The target is a response regulator from Dyadobacter, or possibly one domain of it.

Target sequence: MNEFLMRQVEIYLADDDEDDRLFLREAITSIIPGITIIEAMDGQDLVDLISRKNESRNLTLILVDMNMPRLNGLEAISIIKSKPELKNIPALMVSTSQDASLKKQAYQLGISTFITKPTTMDGYEDIARGIKICFVDQFIAGQDSSF

Starting binder sequence: SVREALRSLRRAFRRAARKLGLSDPVFEFIMDRVEGQIEVLLDDEDEDEESEAEARALLARYYFLVERFLAQ

Here is the predicted structure of the unmutated complex.
């Protein structure tokens, strides 16, 4: 494992549910050890935190829950994607619903992946494996994965 | 057509994923990413040659990405 490059990987994890944030953090650190996780407690907190981000060559990902206070996931992503310096950061939306209209709306706003929130730890680990395959492994291999 | 190419990619990826023991949920995670972005480009009300070319380019990038992952 390339520990130097893993320290350049960061995930902004936004979910107002403390247990869901914990399950995601544990799954991600188990499957992708050595990365940085920056937690946000709601959509406004996410926008505030990521807007203070300095430009870097780090791989930055956003993992955002749909249902949050102040700004929900769609509203937060809409703001982030409206900013030229942030719009290319891959955003993955997590939802308890597979509503086709919601999924379509999220992709129209520019998300990279829509994820149905799982009910088991194995399901959270599968999310972490998907993140590793689609984003982190490509970054470690020196490939541009900005989709 | 882009939709035919997308269906072909999904079939090819599923066969390869099963050979390599990739779980169905991880396969679906990857394919939801691929299909979700392509479908937006194809559903544009002002659809034009640029949108279709962008969809084809994105599909080609996903095809090579998927094959490279499966070649590990």
């Amino acid at each position: 494992m390339n520990e130097f490059l893993m320290r350049q990987v960061e995930i902004y994890l936004a979910d107002d549910d403390e247990d869901d944030r914990l399950f995601l953090r544990e799954a991600i650190t188990s499957i992708i050890p050595g990365i940085t996780i920056i937690e946000a407690m709601d959509g406004q907190d996410l926008v505030d935190l990521i807007s203070r981000k300095n430009e870097s060559r780090n791989l930055t990902l956003i993992l955002v829950d749909m249902n949050m206070p102040r700004l929900n996931g769609l509203e937060a992503i809409s703001i982030i994607k409206s900013k030229p310096e942030l719009k290319n950061i891959p955003a993955l939306m997590v939802s308890t619903s597979q509503d086709a209209s919601l999924k379509k709306q999220a992709y129209q706003l520019g998300i990279s992946t829509f994820i149905t929130k799982p009910t088991t730890m194995d399901g959270y680990e599968d999310i972490a494996r998907g993140i590793k395959i689609c984003f982190v492994d490509q970054f470690i291999a020196g490939q541009d994965s900005s989709f | 057509s882009v939709r035919e190419a997308l269906r072909s990619l999904r079939r090819a990826f599923r066969r390869a994923a099963r050979k390599l023991g990739l779980s169905d949920p991880v396969f679906e995670f990857i394919m939801d990413r691929v299909e979700g972005q392509i479908e937006v480009l194809l559903d544009d009300e002002d659809e034009d040659e640029e949108s279709e070319a962008e969809a084809r380019a994105l599909l080609a990038r996903y095809y090579f990405l998927v094959e490279r992952f499966l070649a590990q």

All structures and binding effects described here come from prediction, and none has been measured.

## Mutant 1

Problem: In the starting binder's second helix, F29 nestles among target residues L92, T113, I115, I127, G130, I131 and C134. In its third helix, L65 touches target F147. What do F29W and L65S do together?

Solution: The mutant is expected to be a weaker binder and is set aside. It has no reliable modelled position on the target. Tryptophan may crowd the pocket, and serine offers little nonpolar surface, but the effects cannot be separated here.

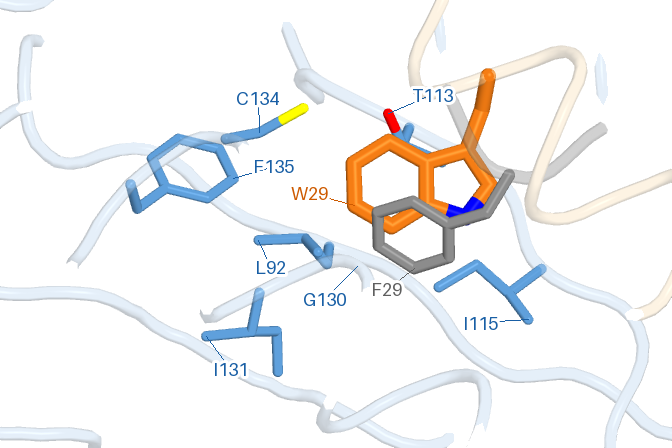
F29W near target L92, I115 and C134, with the old side chain gray, the new one orange and target residues blue. Here and below, any dashes link polar atoms that lie close in one sampled model; the text follows the consensus of the predictions, so the two can differ.

## Mutant 2

Problem: Both in the binder's third helix, L58 has no steady target contact, while R68 hydrogen-bonds to target Q143. How does L58M with R68L fare?

Solution: The predicted effect is strongly negative, so the starting design remains the current lead. No dependable complex emerges. Leucine cannot make arginine's side-chain hydrogen bond, though that alone may not explain so large a drop.

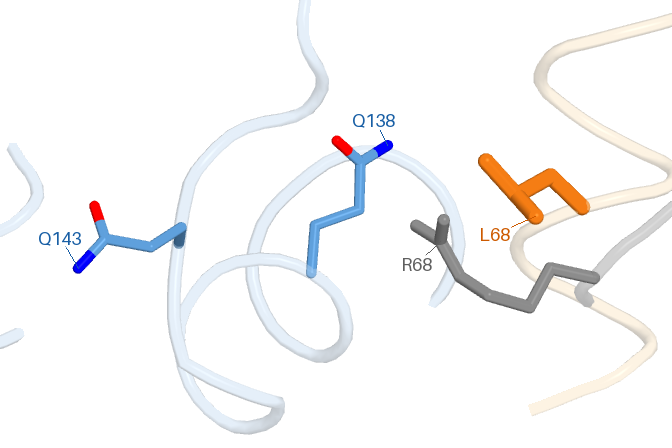
R68L with target Q138 and Q143.

## Mutant 3

Problem: Binder V40, in the second helix, rests against target Y107 and Q108. What if V40Y is combined with R68N, replacing the partner of target Q143?

Solution: This mutant is expected to be a much weaker binder and is dropped. Its placement is again uncertain. Tyrosine could be too bulky, or asparagine too short. Mutants 2 and 3 both remove R68, but neither isolates it.

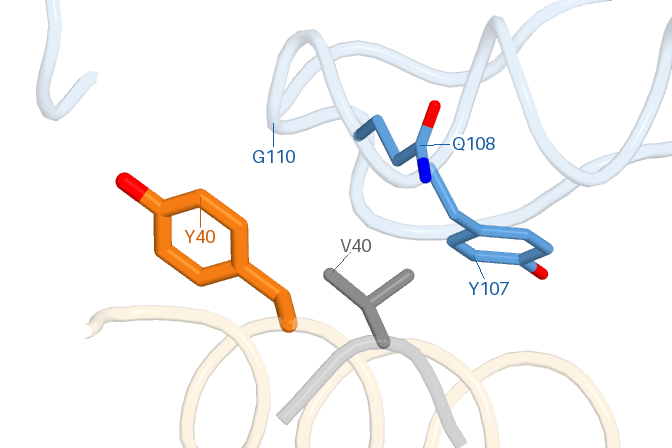
V40Y with target Y107, Q108 and G110.

## Mutant 4

Problem: In the binder's third helix, R61 grazes target S145 and S146, and L65 lies against target F147. What follows from R61H and L65Y?

Solution: Predicted binding is about the same, and the current lead stays. H61 brushes S146, while Y65 packs against S146 and F147. This region near the target's chain end seems to have room for a ring but little reward for it.

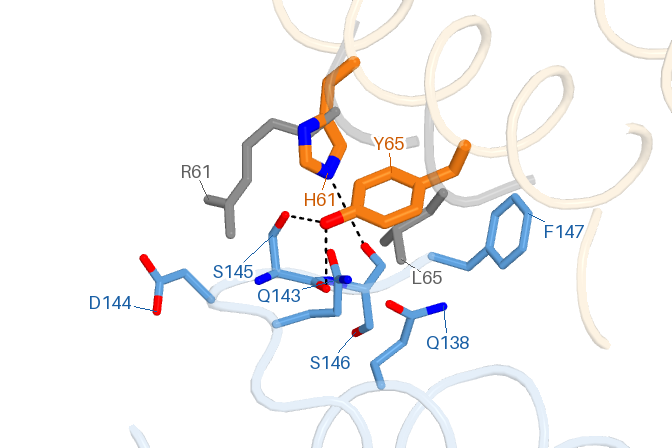
L65Y and R61H with target Q143, D144, S145, S146 and F147.

## Mutant 5

Problem: The binder's third helix also carries Y62, which contacts target F147, and F69, which skims target I133. What is the effect of Y62D with F69D?

Solution: The predicted effect is negative, and neither substitution is kept. D62 has no steady contact, and D69 only brushes I133 and Q138. Binder S23 gains a hydrogen bond to target D126, but binder R33 and L65 lose F147, and R68 loses Q143. Charged aspartates are probably poor partners for these nonpolar target side chains.

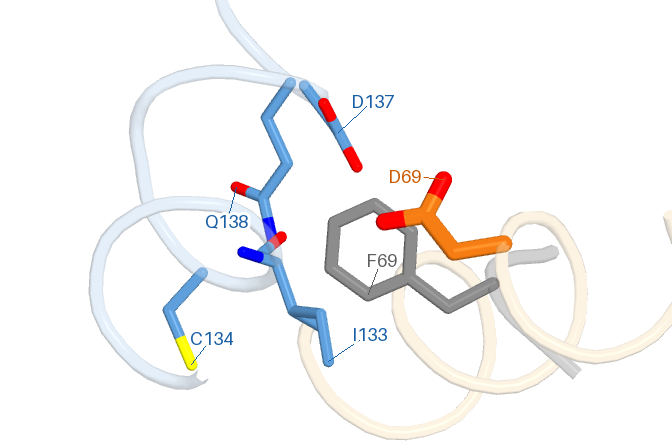
F69D with target I133, C134, D137 and Q138.

## Mutant 6

Problem: Binder F29 occupies the largely hydrophobic pocket that includes target L92, I115 and I131. What does F29W do alone?

Solution: The mutant is expected to be a weaker binder, so F29 stays. No trustworthy binding arrangement is found. Tryptophan is sufficient to cause a setback without L65S, presumably because its larger ring fits the pocket poorly.

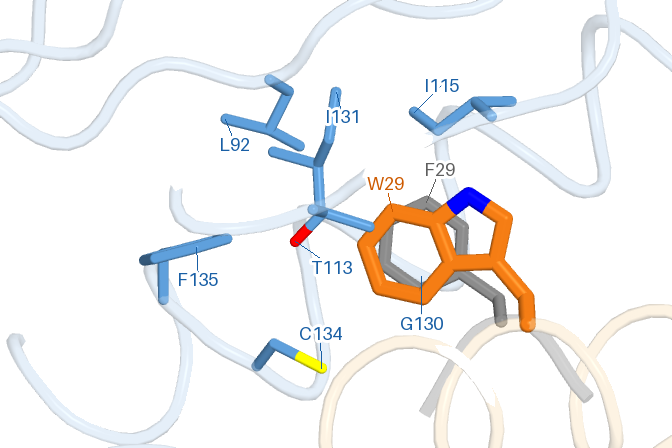
F29W with target L92, T113, I115, G130, I131 and C134.

## Mutant 7

Problem: In the binder's second helix, P25 touches target D126. D32 forms a salt bridge with target K103 and a backbone hydrogen bond with target Y107. How do P25G and D32E change things?

Solution: The predicted effect is positive, and this mutant becomes the current lead. G25 hardly touches D126. E32 keeps both of aspartate's interactions, adds a hydrogen bond to Y107, and packs against target K103, Y107 and F114. New hydrogen bonds also join binder S23 to target D126, the binder's R33 backbone to target T113, and binder Q37 to the target's S112 backbone. Glutamate's longer reach may help, as may glycine's flexibility; neither is tested alone.

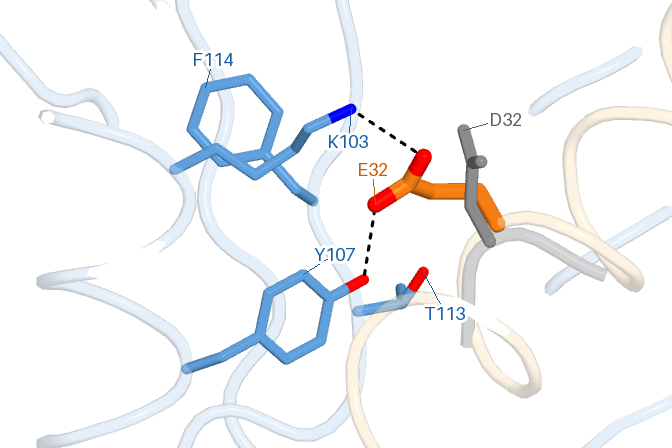
D32E with target K103, Y107, T113 and F114.

## Mutant 8

Problem: Binder Q37, in the second helix, leans on target Y107 and hydrogen-bonds to the backbone of target S112. What does Q37L do?

Solution: A weaker binder is expected, and Q37 is retained. Leucine preserves the Y107 packing but has no polar tip to offer S112. The missing hydrogen bond is the likely cost.

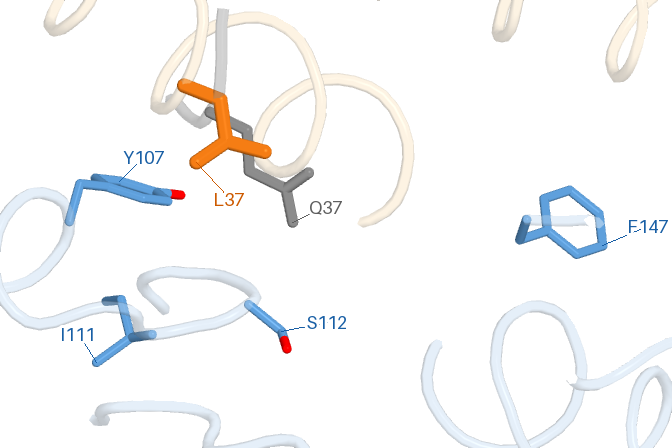
Q37L with target Y107, I111, S112 and F147.

## Mutant 9

Problem: Binder E32 pairs with target K103, hydrogen-bonds to Y107 and touches F114. What happens with E32K?

Solution: The predicted effect is strongly negative, and the current lead stands. K32 keeps only the backbone hydrogen bond to Y107. The hydrogen bonds from binder R33 to T113 and Q37 to S112 vanish, as does V40's contact with Q108. Repulsion between the new lysine and K103 probably unsettles this whole stretch.

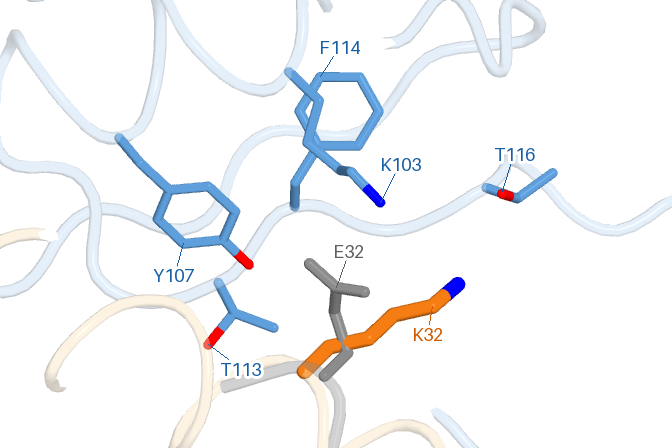
E32K with target K103, Y107, T113, F114 and T116.

## Mutant 10

Problem: Binder Q37 contacts target Y107 and S112. In the current lead, binder R61 forms a salt bridge with target D144 and lies against F147. How does Q37V with R61N compare?

Solution: It is expected to be a weaker binder and is not kept. V37 holds Y107 but loses the S112 hydrogen bond, and N61 has no steady contact. Binder R33 loses its hydrogen bonds to T113 and F147, and binder L58 leaves F147. The result echoes Q37L, although R61N may contribute.

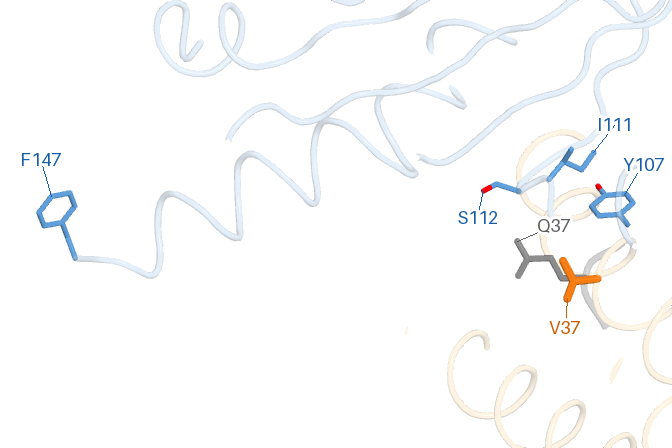
Q37V with target Y107, I111, S112 and F147.

## Mutant 11

Problem: Binder R33, in the second helix, lies against target T113, C134 and F135. Its backbone hydrogen-bonds to T113, and its side chain to the backbone of F147. What does R33M bring?

Solution: This mutant is expected to be a stronger binder and takes over as the current lead. M33 keeps the T113 hydrogen bond and packs against S112, T113, C134, F135 and F147. Binder F64 gains contact with target Q143, while binder E32 loses F114, L58 loses F147 and R68 loses its Q143 hydrogen bond. A long, uncharged side chain likely suits this mostly nonpolar patch better than arginine does.

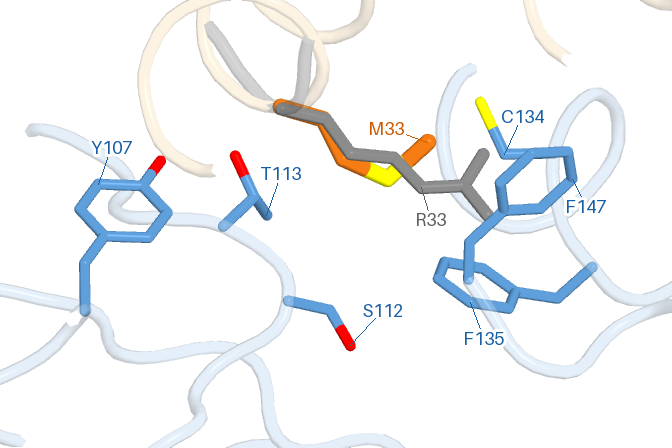
R33M with target Y107, S112, T113, C134, F135 and F147.

## Mutant 12

Problem: Binder M33 spans the target patch around C134, F135 and F147, and binder V40 touches target Y107 and Q108. What comes of M33T with V40T?

Solution: The predicted effect is negative, so both are discarded. T33 hydrogen-bonds to T113 but packs only against C134, and T40 has no steady contact. Binder Q37 loses Y107 and S112. New contacts from binder F29, I30 and R61 to target F135, I133 and Q138, respectively, do not compensate. Threonine may be too short at 33, though either substitution could be responsible.

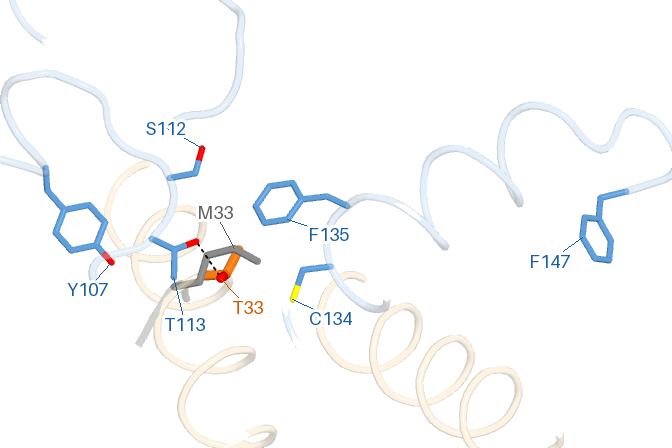
M33T with target Y107, S112, T113, C134, F135 and F147.

## Mutant 13

Problem: Binder V40 sits against target Y107 and Q108, and binder F69 now packs against target I133. What do V40N and F69L do?

Solution: A stronger binder is expected, and both substitutions enter the current lead. N40 touches Y107 and hydrogen-bonds to its backbone. L69 maintains the I133 contact, and binder loop residue L22 joins it there. The amide's hydrogen bond and closer packing around I133 are both plausible reasons.

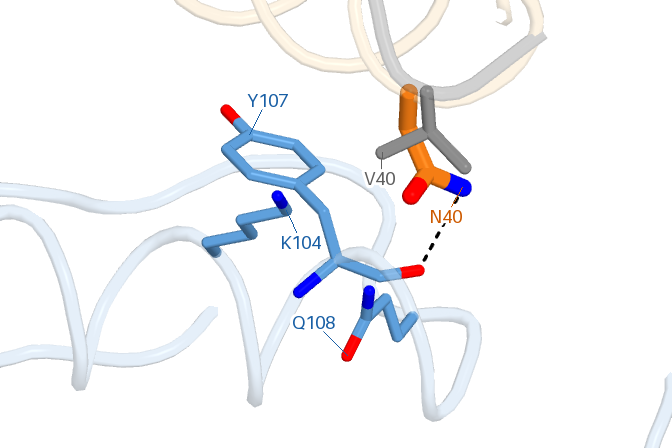
V40N with target K104, Y107 and Q108.

## Mutant 14

Problem: Binder L65 now contacts target Q138 and F147. How does L65I fare?

Solution: The predicted effect is neutral, and leucine stays. I65 touches the same residues, and binder L58 regains F147. Binder R61 loses a hydrogen bond to target S146, and R68 loses its Q138 hydrogen bond and Q143 contact. The similar side chains appear interchangeable, and those polar contacts may count for little.

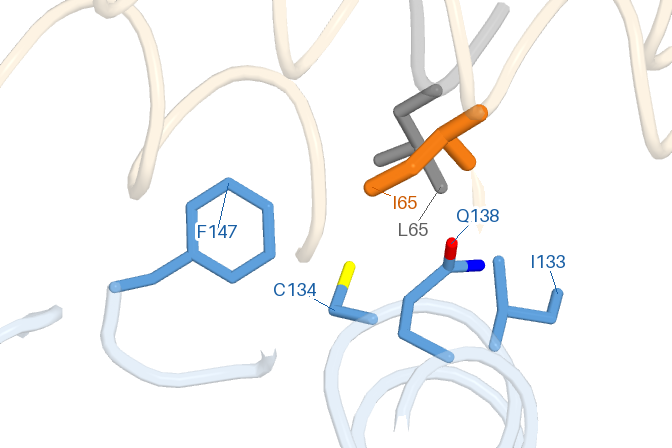
L65I with target I133, C134, Q138 and F147.

## Mutant 15

Problem: Binder D44 lies in a loop without steady target contact. What if D44T accompanies L65I, at the position facing target Q138 and F147?

Solution: Predicted binding again holds level, leaving the current lead unchanged. T44 finds no steady partner, and I65 keeps leucine's contacts. Binder L58 gains F147 as M33 loses it, and the hydrogen bonds from binder R61 and R68 to target S146 and Q138 lapse. D44T seems to add nothing.

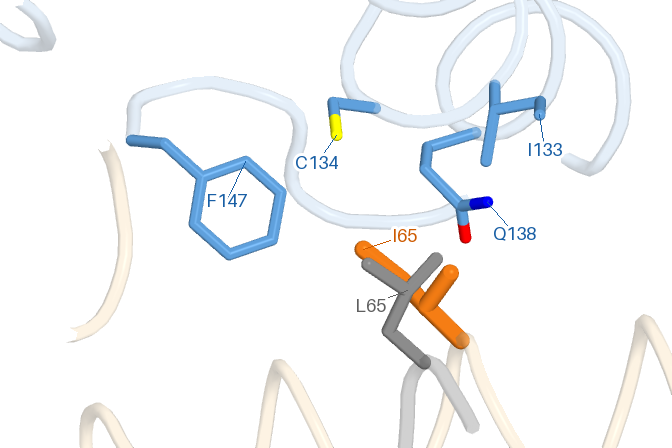
L65I with target I133, C134, Q138 and F147.

## Mutant 16

Problem: Binder E32 has its salt bridge to target K103 and hydrogen bonds to Y107, while binder L69 touches target I133. What results from E32T with L69I?

Solution: The mutant is expected to bind about as well and is not adopted. T32 only grazes Y107, T113 and F114, while I69 keeps I133. Binder F29 and L65 gain target C134, but L22 loses I133, F29 loses T113, and M33 loses its T113 hydrogen bond. The contacts do not readily explain the tie. With E32K, it suggests that avoiding positive charge matters more than keeping the salt bridge.

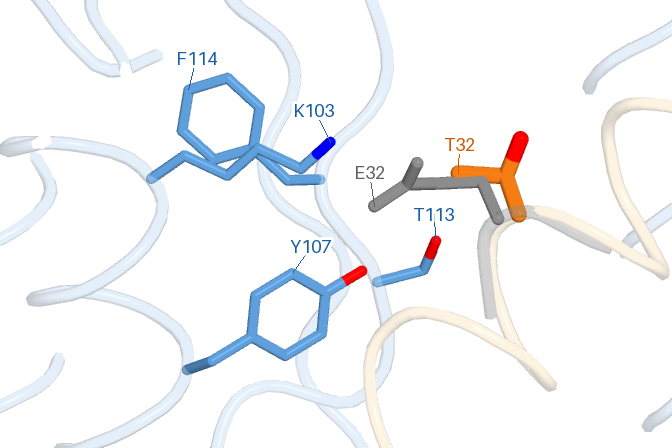
E32T with target K103, Y107, T113 and F114.

## Mutant 17

Problem: Binder R61 forms a salt bridge with target D144, hydrogen-bonds to S146 and touches F147. What does R61Q do?

Solution: The predicted effect is negligible, so R61 remains. Q61 merely brushes D144 and F147. Arginine's interactions apparently contribute little, perhaps because the target's chain end is mobile and exposed to water.

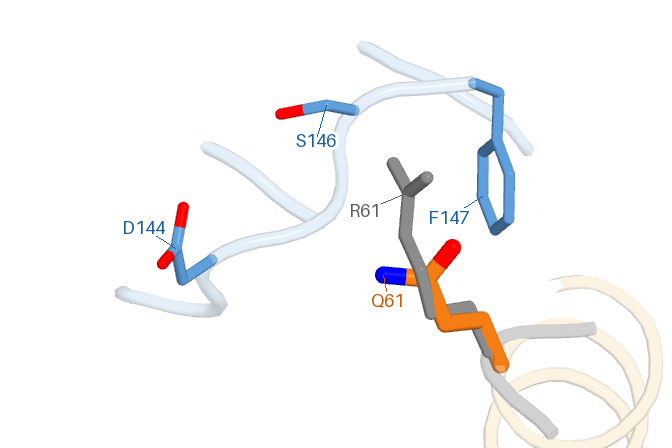
R61Q with target D144, S146 and F147.

## The final design

The best design overall is mutant 13, carrying P25G, D32E, R33M, V40N and F69L. It is expected to be a much stronger binder than the starting design, and its interface is modelled with confidence.

Final binder sequence: SVREALRSLRRAFRRAARKLGLSDGVFEFIMEMVEGQIENLLDDEDEDEESEAEARALLARYYFLVERLLAQ

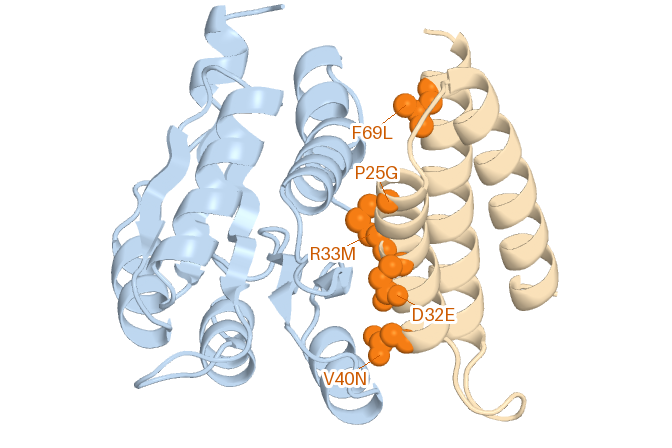
The final complex, with the target pale blue, the binder pale orange and side chains that differ from the start as orange spheres.

## What this target wants

The predictions favor a hydrophobic center on the binder's second helix: phenylalanine at 29 in the pocket around target L92, I115 and I131, and methionine at 33 against target C134, F135 and F147. Binder L22, I30 and L69 cover target I133.

Alongside, they favor amides that reach the target backbone, with binder Q37 bonding to S112 and N40 to Y107, although N40's benefit is seen only together with F69L. Glutamate suits binder position 32, opposite target K103, and threonine is tolerated there alongside L69I.

The binder's third helix looks more forgiving, accepting glutamine at 61 and isoleucine at 65. Keeping Y62 and R68 is prudent, though neither is tested alone.

The predictions argue against tryptophan at 29, lysine at 32 and nonpolar replacements at 37. On evidence from paired substitutions only, they also discourage threonine at 33, tyrosine or threonine at 40, serine at 65 and aspartate at 62 or 69.